# Designing a minibinder against a head-tail connector protein

The target is a head-tail connector protein from Eubacteriales, possibly just one domain of it. Its site is a largely hydrophobic helical surface bordered by an acidic loop.

Target sequence: MELIDDAMQYAHAEESKDQVQPLFDAVYAYITNAIEEKDPEKNDNNPIFRLAVKMLFAQWYDDRSQEKGLSKLAFGLRAVIDQIQNGSGGDENAGG

Starting binder, 74 residues: SLSPEEAKELARLFAKLINYQRKLQKLMPESEDEEVREIIEILKRRIREVIEELKRIMSPEDVAEVEEILREVN

This is the structural model for those sequences.
């Protein structure tokens, strides 16, 4: 089962795949930016990675309805931007 | 439902888990070396610590799914 299909089933998404693709892509990028392995074939077959993607997708899918006025893409894009800023840009939120 | 901050922390913890597990997998073929075994034990401890942090954010049902997958991978 493709990961986006698995994530949609896990989140009980009623929209079409095309409608949620931007959110899925944001989740996928968010997690891959934080891990060392960048090969999609290895990640898509890693059960821990698959669980991470579908859980975060479900969470962001649910949370987008609580964030009045925000689109699915804007919500996910904000999270990716925050992740990049915590990397090596001189911002430190917490040790570690 | 998690807050935006909790969702980001969830993702960070999963990324650590993925990275530590992969390092563990790379070292296991050399586990006869005593120094490698020490590193393996450190990685196992760090993985357990990540799981304990995940337990503080996720529901018991979600934690059970994570633990089941980790049992099957390890």
């Amino acid at each position: 089962m493709e990961l986006i299909d698995d994530a949609m089933q896990y989140a009980h998404a009623e929209e079409s795949k095309d409608q949620v693709q931007p959110l899925f892509d944001a989740v996928y990028a968010y997690i891959t930016n934080a891990i060392e392995e960048k090969d999609p074939e290895k990640n898509d077959n890693n059960p821990i990675f698959r669980l991470a993607v579908k859980m975060l997708f479900a969470q962001w899918y649910d949370d987008r309805s609580q964030e009045k006025g925000l689109s699915k893409l804007a919500f996910g894009l904000r999270a990716v931007i925050d992740q990049i800023q915590n990397g090596s840009g001189g911002d430190e939120n917490a040790g570690g | 439902s998690l807050s935006p901050e909790e969702a980001k922390e969830l993702a960070r913890l999963f990324a650590k888990l993925i990275n530590y597990q992969r390092k563990l997998q790379k070292l296991m073929p050399e586990s006869e070396d005593e120094e490698v075994r020490e590193i393996i034990e450190i990685l196992k401890r760090r993985i357990r610590e990540v799981i304990e942090e995940l337990k503080r954010i996720m529901s018991p049902e979600d934690v059970a799914e994570v633990e089941e997958i980790l049992r099957e991978v390890n």

The binder's first helix lies against target Tyr30, Ala34, Ile48, Leu51, Ala52 and Met55 and reaches the loop at Ile35 and Glu36. Its third helix covers target Pro47, Ile48, Leu51 and Met55.

All structures and binding outcomes here are computed predictions, not measurements. Each step mutates the running best, initially the starting binder, and is compared with it. Mutations are kept only where stated.

## Step 1: Arg22His

Q: Is Arg22His expected to increase the binder's affinity for the target?

A: No; a decrease is expected. Arg22, in the first helix, forms a salt bridge with target Glu36, whereas histidine only grazes target Glu37. Binder Ala11 gains contact with target Leu56, but position 22 gets no firm polar partner in exchange, which may explain the loss.

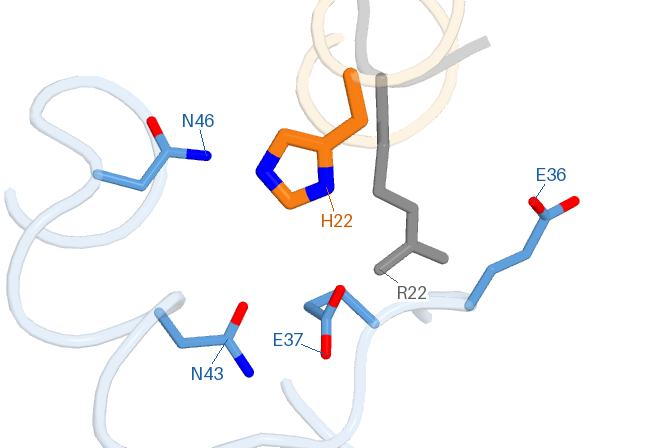
Arg22His near target Glu36, Glu37 and Asn46, with the old side chain gray, the new one orange and target residues blue. Dashes in these pictures mark polar contacts in a single prediction; the text counts only contacts that most of the models share.

## Step 2: Lys8Val

Q: Is the Lys8Val variant predicted to bind less well than the running best?

A: No, it is predicted to bind about as well. Lys8, early in the first helix, hardly reaches target Tyr30, while valine rests against target Val80. This new hydrophobic contact brings no evident benefit.

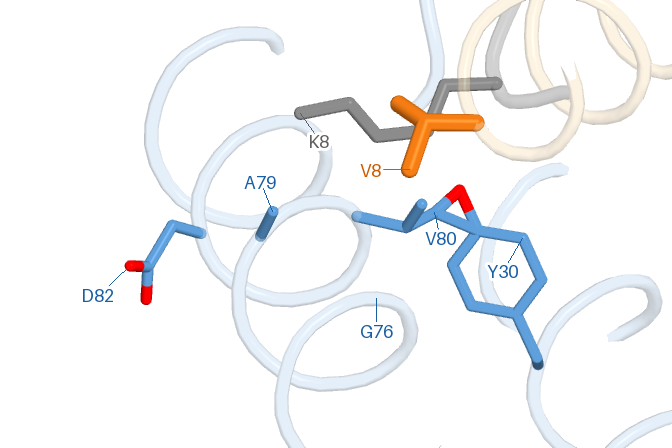
Lys8Val with target Tyr30, Val80 and Asp82.

## Step 3: Ile18Phe + Arg22Tyr

Q: Might the Ile18Phe + Arg22Tyr variant be expected to bind more poorly?

A: Yes, far poorer binding is expected. Ile18 nestles among target Ile35, Ile48 and Phe49, and Arg22 pairs with target Glu36. The variant has no reliable pose from which to read new contacts. Aromatic rings may crowd this part of the first helix, but neither mutation can be blamed individually.

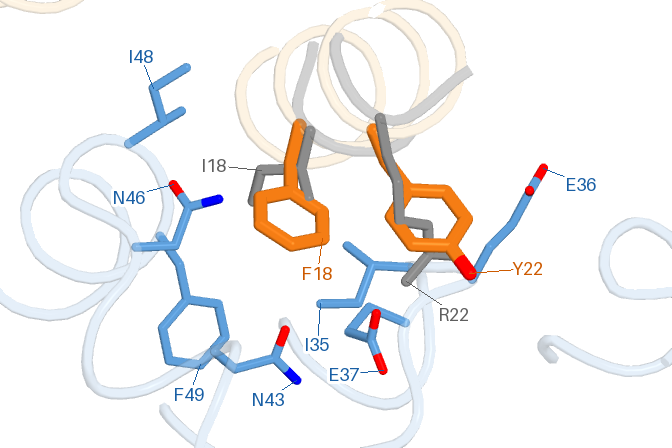
Ile18Phe + Arg22Tyr with target Ile35, Glu36, Ile48 and Phe49.

## Step 4: Arg22Asn

Q: Would the Arg22Asn variant be expected to bind less well than the running best?

A: No; better binding is predicted. The salt bridge to target Glu36 gives way to a hydrogen bond with target Asn46. A short, neutral amide seems to suit this spot, so the charge pair is dispensable. This variant becomes the running best.

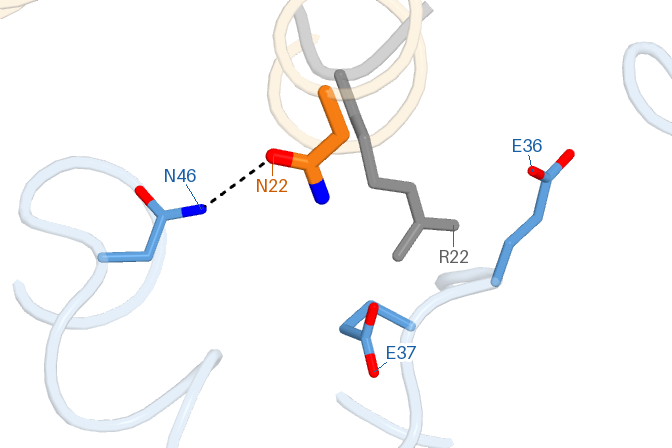
Arg22Asn with target Glu36, Glu37 and Asn46.

## Step 5: Phe14Leu

Q: Evaluate Phe14Leu: is it predicted to be a better binder, a worse binder, or equivalent?

A: A much worse binder, by prediction. Phe14, midway along the first helix, presses against target Leu51, Ala52 and Met55. With leucine, no dependable pose emerges. Hydrophobicity alone is apparently insufficient, and the shorter, forked side chain may fit badly.

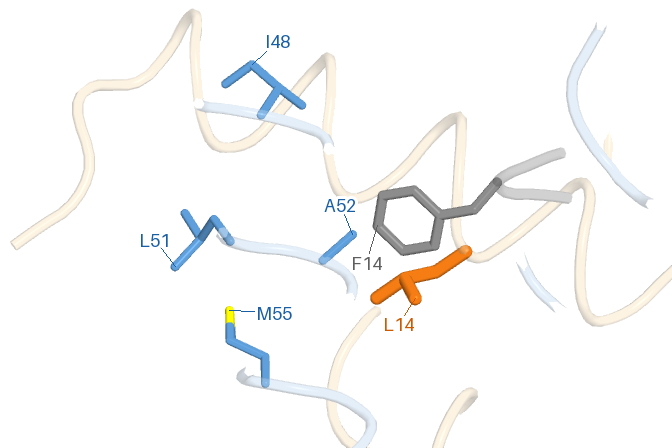
Phe14Leu with target Ile48, Leu51, Ala52 and Met55.

## Step 6: Ala11Met

Q: Is Ala11Met expected to increase affinity for the target?

A: No; a decrease is expected. Ala11, in the first helix, sits against target Tyr30. Methionine keeps that contact and also meets target Ile31 and Leu56. Touching more surface does not help here, perhaps because the extra bulk disturbs a close fit.

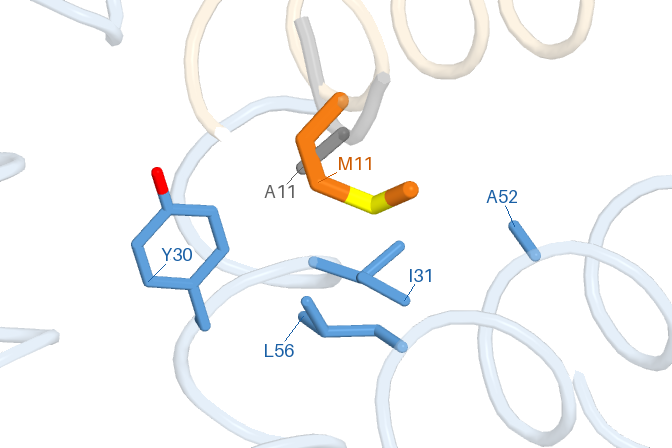
Ala11Met with target Tyr30, Ile31 and Leu56.

## Step 7: Ala15Ser + Asn22Arg

Q: Is the Ala15Ser + Asn22Arg variant predicted to bind less well than the running best?

A: Yes, it is predicted to bind far less well. Serine, like the alanine it replaces, lies against target Ala34, but brings a hydroxyl to a nonpolar contact. Arginine abandons the hydrogen bond to target Asn46 and forms a salt bridge with target Glu37, close to the like charge of target Lys42. Either change could contribute.

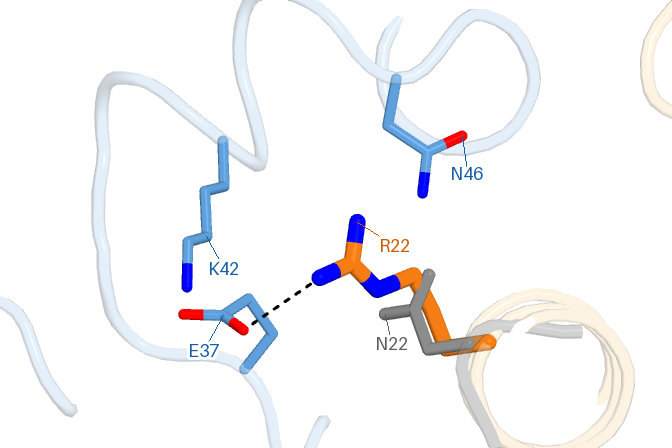
Asn22Arg with target Glu37, Lys42 and Asn46.

## Step 8: Ala11Ser

Q: Might the Ala11Ser variant be expected to bind more poorly?

A: Yes, poorer binding is expected. Serine still touches target Tyr30, but its hydroxyl is probably costly to bury, and it favors helices less than alanine does. Together with step 6, this suggests that position 11 should be both small and nonpolar.

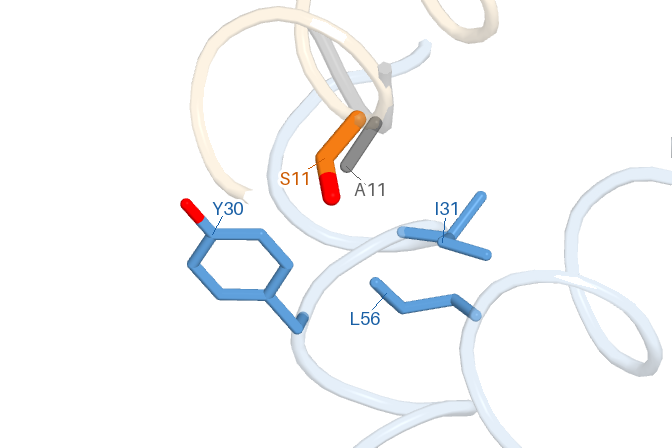
Ala11Ser with target Tyr30, Ile31 and Leu56.

## Step 9: Phe14Trp

Q: Would the Phe14Trp variant be expected to bind less well than the running best?

A: Yes, much weaker binding is predicted. Phenylalanine's packing against target Leu51, Ala52 and Met55 gives way to a complex that cannot be placed with confidence. The larger indole may be too bulky for this space.

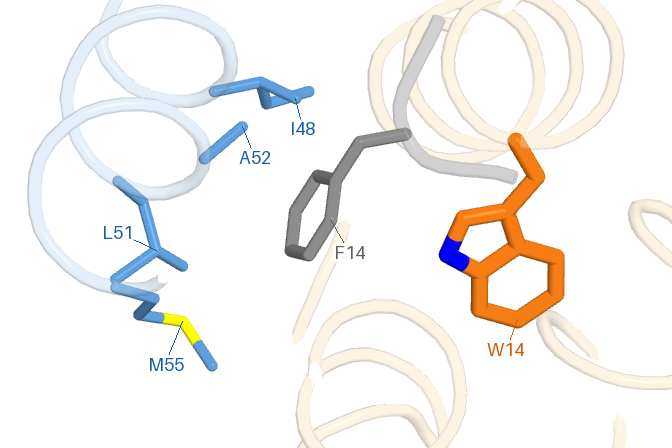
Phe14Trp with target Ile48, Leu51, Ala52 and Met55.

## Step 10: Ser31Glu

Q: Evaluate Ser31Glu: is it predicted to be a better binder, a worse binder, or equivalent?

A: A better binder, by prediction. Position 31 lies in a binder loop, and neither residue touches the target consistently. Elsewhere, binder Ile69 loses contact with target Ile48, so the contacts do not explain the gain. The variant becomes the running best.

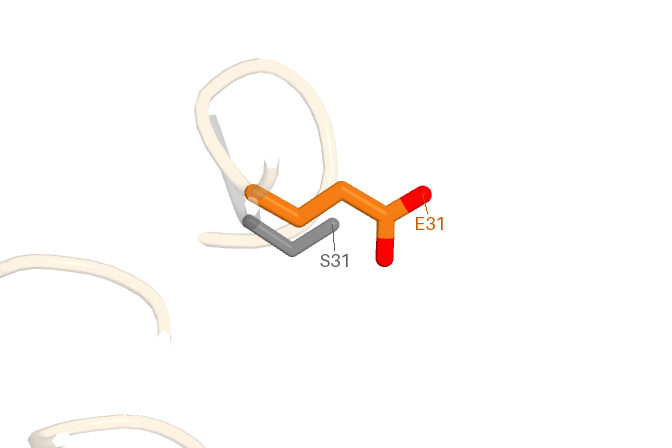
Ser31Glu, with no target residue close enough to be drawn.

## Step 11: Phe14Tyr

Q: Is Phe14Tyr expected to increase affinity for the target?

A: No; a large decrease is expected. Tyrosine adds only a hydroxyl to the ring that contacts target Leu51, Ala52 and Met55, yet no trustworthy pose results. This nonpolar patch may offer the hydroxyl neither room nor a hydrogen-bond partner.

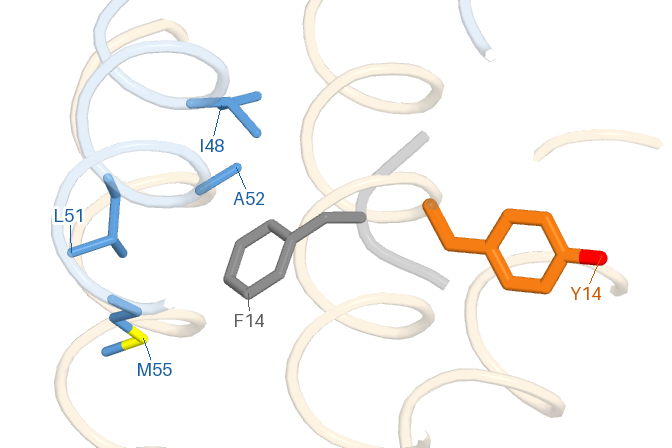
Phe14Tyr laid onto the earlier design's pose, with target Ile48, Leu51, Ala52 and Met55.

## Step 12: Phe14Thr + Asn22His

Q: Is the Phe14Thr + Asn22His variant predicted to bind less well than the running best?

A: Yes, it is predicted to bind far less well. The mutations replace both the ring against target Leu51, Ala52 and Met55 and the amide bonded to target Asn46, leaving the pose uncertain. Threonine is plausibly too short and polar, but histidine also fared poorly in step 1, so both are suspects.

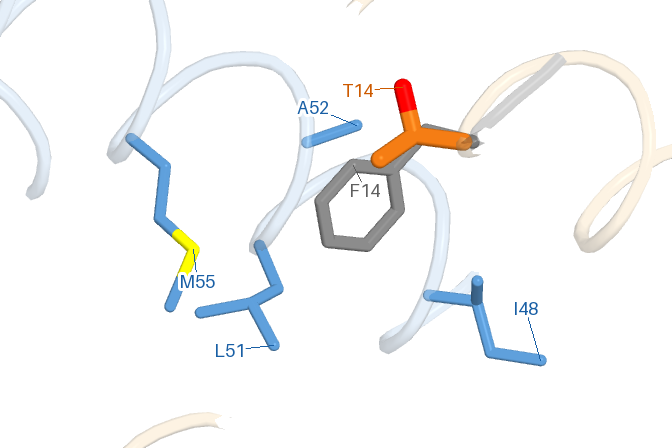
Phe14Thr laid onto the earlier design's pose, with target Ile48, Leu51, Ala52 and Met55.

## Step 13: Asn19Asp + Ile39Glu

Q: Might the Asn19Asp + Ile39Glu variant be expected to bind more poorly?

A: No; it is expected to bind better. In the first helix, Asp19 keeps asparagine's packing on target Ile35 and Glu36 and its hydrogen bond to the Glu36 backbone, though it puts like charges close together. Position 39, in the second helix, has no lasting target contact before or after.

Binder Ile69 regains target Ile48, while binder Lys23 loses its salt bridge to target Glu36. These mixed changes do not clearly explain the gain, and neither mutation can be credited alone. Both enter the running best.

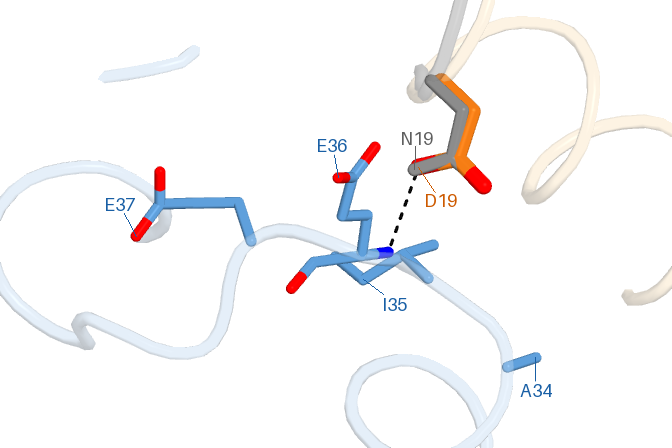
Asn19Asp with target Ala34, Ile35, Glu36 and Glu37.

## Step 14: Phe14Met

Q: Would the Phe14Met variant be expected to bind less well than the running best?

A: No; better binding is predicted. In the running best, Phe14 touches target Ile48, Leu51, Ala52 and Met55, whereas methionine keeps only Leu51 and Ala52. Its flexible, unbranched, nonpolar chain may settle into a space that suits neither leucine's fork nor the enlarged rings. Met14 is carried forward.

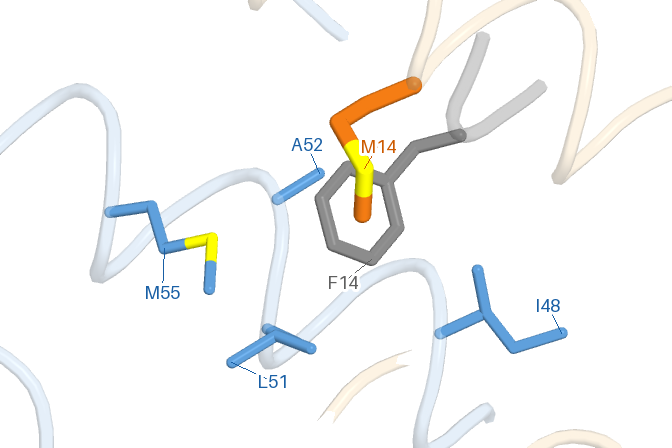
Phe14Met with target Ile48, Leu51, Ala52 and Met55.

## Step 15: Val73Leu

Q: Evaluate Val73Leu: is it predicted to be a better binder, a worse binder, or equivalent?

A: Equivalent, by prediction. At the end of the third helix, leucine keeps valine's contact with target Pro47 and adds target Ile48, which binder Ile69 lets go. Binder Asp62 gains a hydrogen bond to target Tyr10. The contacts seem to be redistributed without net benefit.

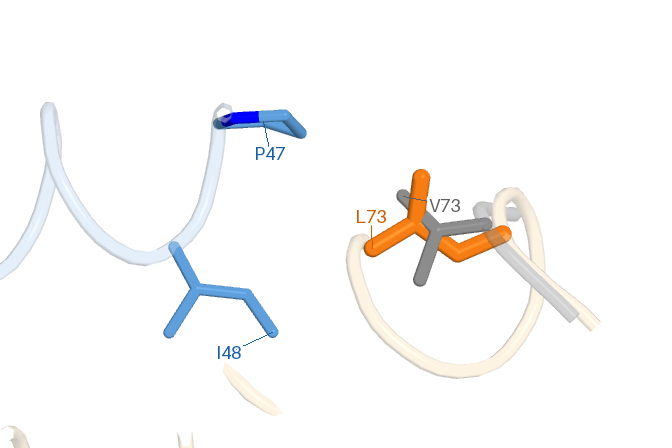
Val73Leu with target Pro47 and Ile48.

## Step 16: Glu65Thr

Q: Is Glu65Thr expected to increase affinity for the target?

A: No; little change is expected. Both residues lean on target Leu51 from the third helix, although binder Ile69 loses target Ile48 in the variant. Glutamate's charge appears unnecessary for this contact.

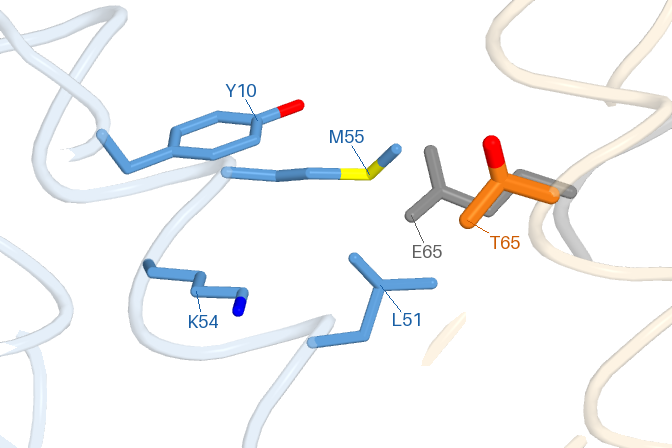
Glu65Thr with target Tyr10, Leu51, Lys54 and Met55.

## Step 17: Asn22Arg

Q: Is the Asn22Arg variant predicted to bind less well than the running best?

A: No, it is predicted to bind about as well. Arginine trades the hydrogen bond to target Asn46 for packing and a salt bridge with target Glu37. Asparagine's advantage in step 4 therefore seems to depend on context. This also casts suspicion on Ala15Ser in step 7, though the binder has since changed and arginine then lay near target Lys42.

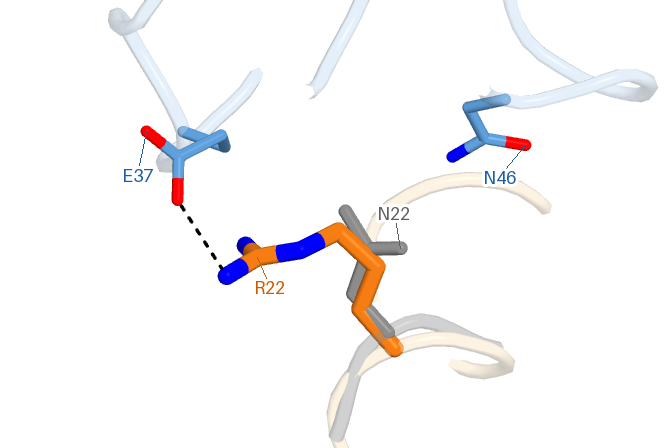
Asn22Arg with target Glu37 and Asn46.

## Step 18: Leu2His + Leu17Tyr

Q: Might the Leu2His + Leu17Tyr variant be expected to bind more poorly?

A: Yes, far poorer binding is expected. Leu2, in the binder's opening loop, rests on target Gln59, while Leu17, in the first helix, only brushes target Ile48. The variant yields no convincing pose. More polar rings could upset the interface or the binder's own packing, and their separate effects are unknown.

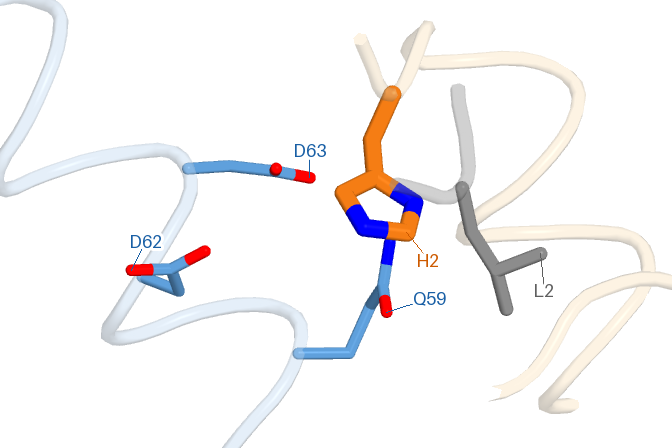
Leu2His with target Gln59, Asp62 and Asp63.

## Step 19: Asp62Leu

Q: Would the Asp62Leu variant be expected to bind less well than the running best?

A: No, comparable binding is predicted. Leucine, like aspartate, meets target Met55 from the third helix, while binder Glu65 shifts from target Leu51 to Tyr10. A more hydrophobic side chain apparently earns nothing here.

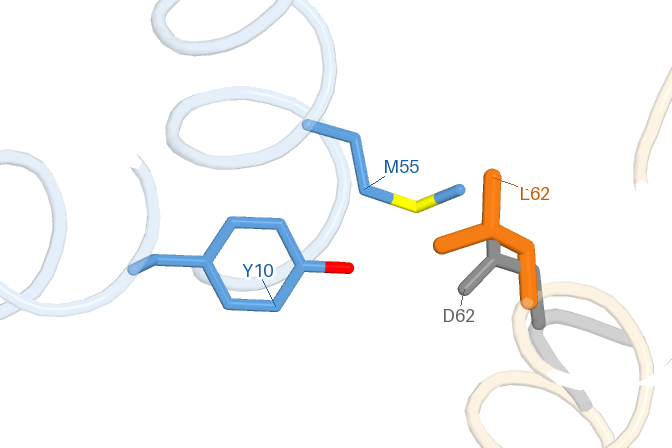
Asp62Leu with target Tyr10 and Met55.

## The best design and what the target wants

The overall best comes from step 14 and carries Phe14Met + Asn19Asp + Arg22Asn + Ser31Glu + Ile39Glu. It is predicted to bind far better than the starting binder, with a confidently modelled interface.

Final binder: SLSPEEAKELARLMAKLIDYQNKLQKLMPEEEDEEVREEIEILKRRIREVIEELKRIMSPEDVAEVEEILREVN

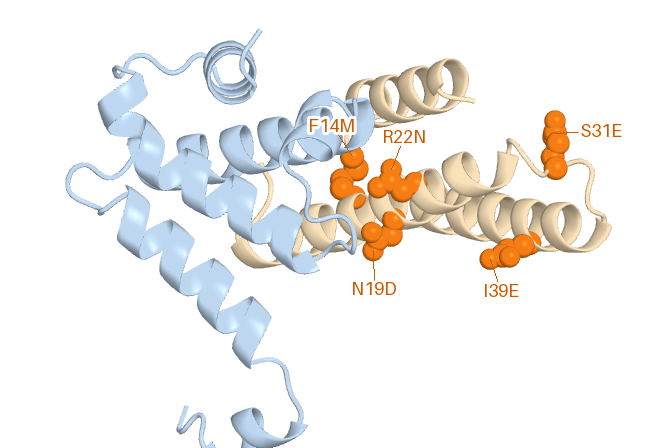
The final complex, with the target pale blue, the binder pale orange and side chains that differ from the start as orange spheres.

The predictions favor a closely fitted nonpolar face on the binder's first helix. Position 14, against target Leu51 and Ala52, does best with methionine and accepts phenylalanine. Position 11, against target Tyr30 and Leu56, prefers alanine. Ala15, against target Ala34, and Ile18, among target Ile35, Ile48 and Phe49, are sensible to keep, although each was changed only in a pair.

Beside the target's loop, the predictions favor polar side chains with a definite partner. Binder Asp19 bonds to the backbone of target Glu36, and Asn22 to target Asn46, with arginine a context-dependent alternative. The final model also shows salt bridges from binder Lys23 to target Glu36 and from binder Lys8 to target Asp82, though position 8 tolerated valine earlier.

On the third helix, binder Val66, Ile69, Leu70 and Val73 provide hydrophobic cover for target Pro47, Ile48 and Leu51. Positions 62, 65 and 73 each accept the substitution tried, without gain. Away from the interface, Glu31 is favored for unclear reasons, and Glu39 is supported only together with Asp19.

The predictions argue against leucine, tryptophan or tyrosine at binder position 14, bulk or a hydroxyl at 11, and histidine at 22. They also discourage the paired ring substitutions at 18 and 22 and at 2 and 17. Overall, they favor side chains that fit this surface over those that merely touch more of it.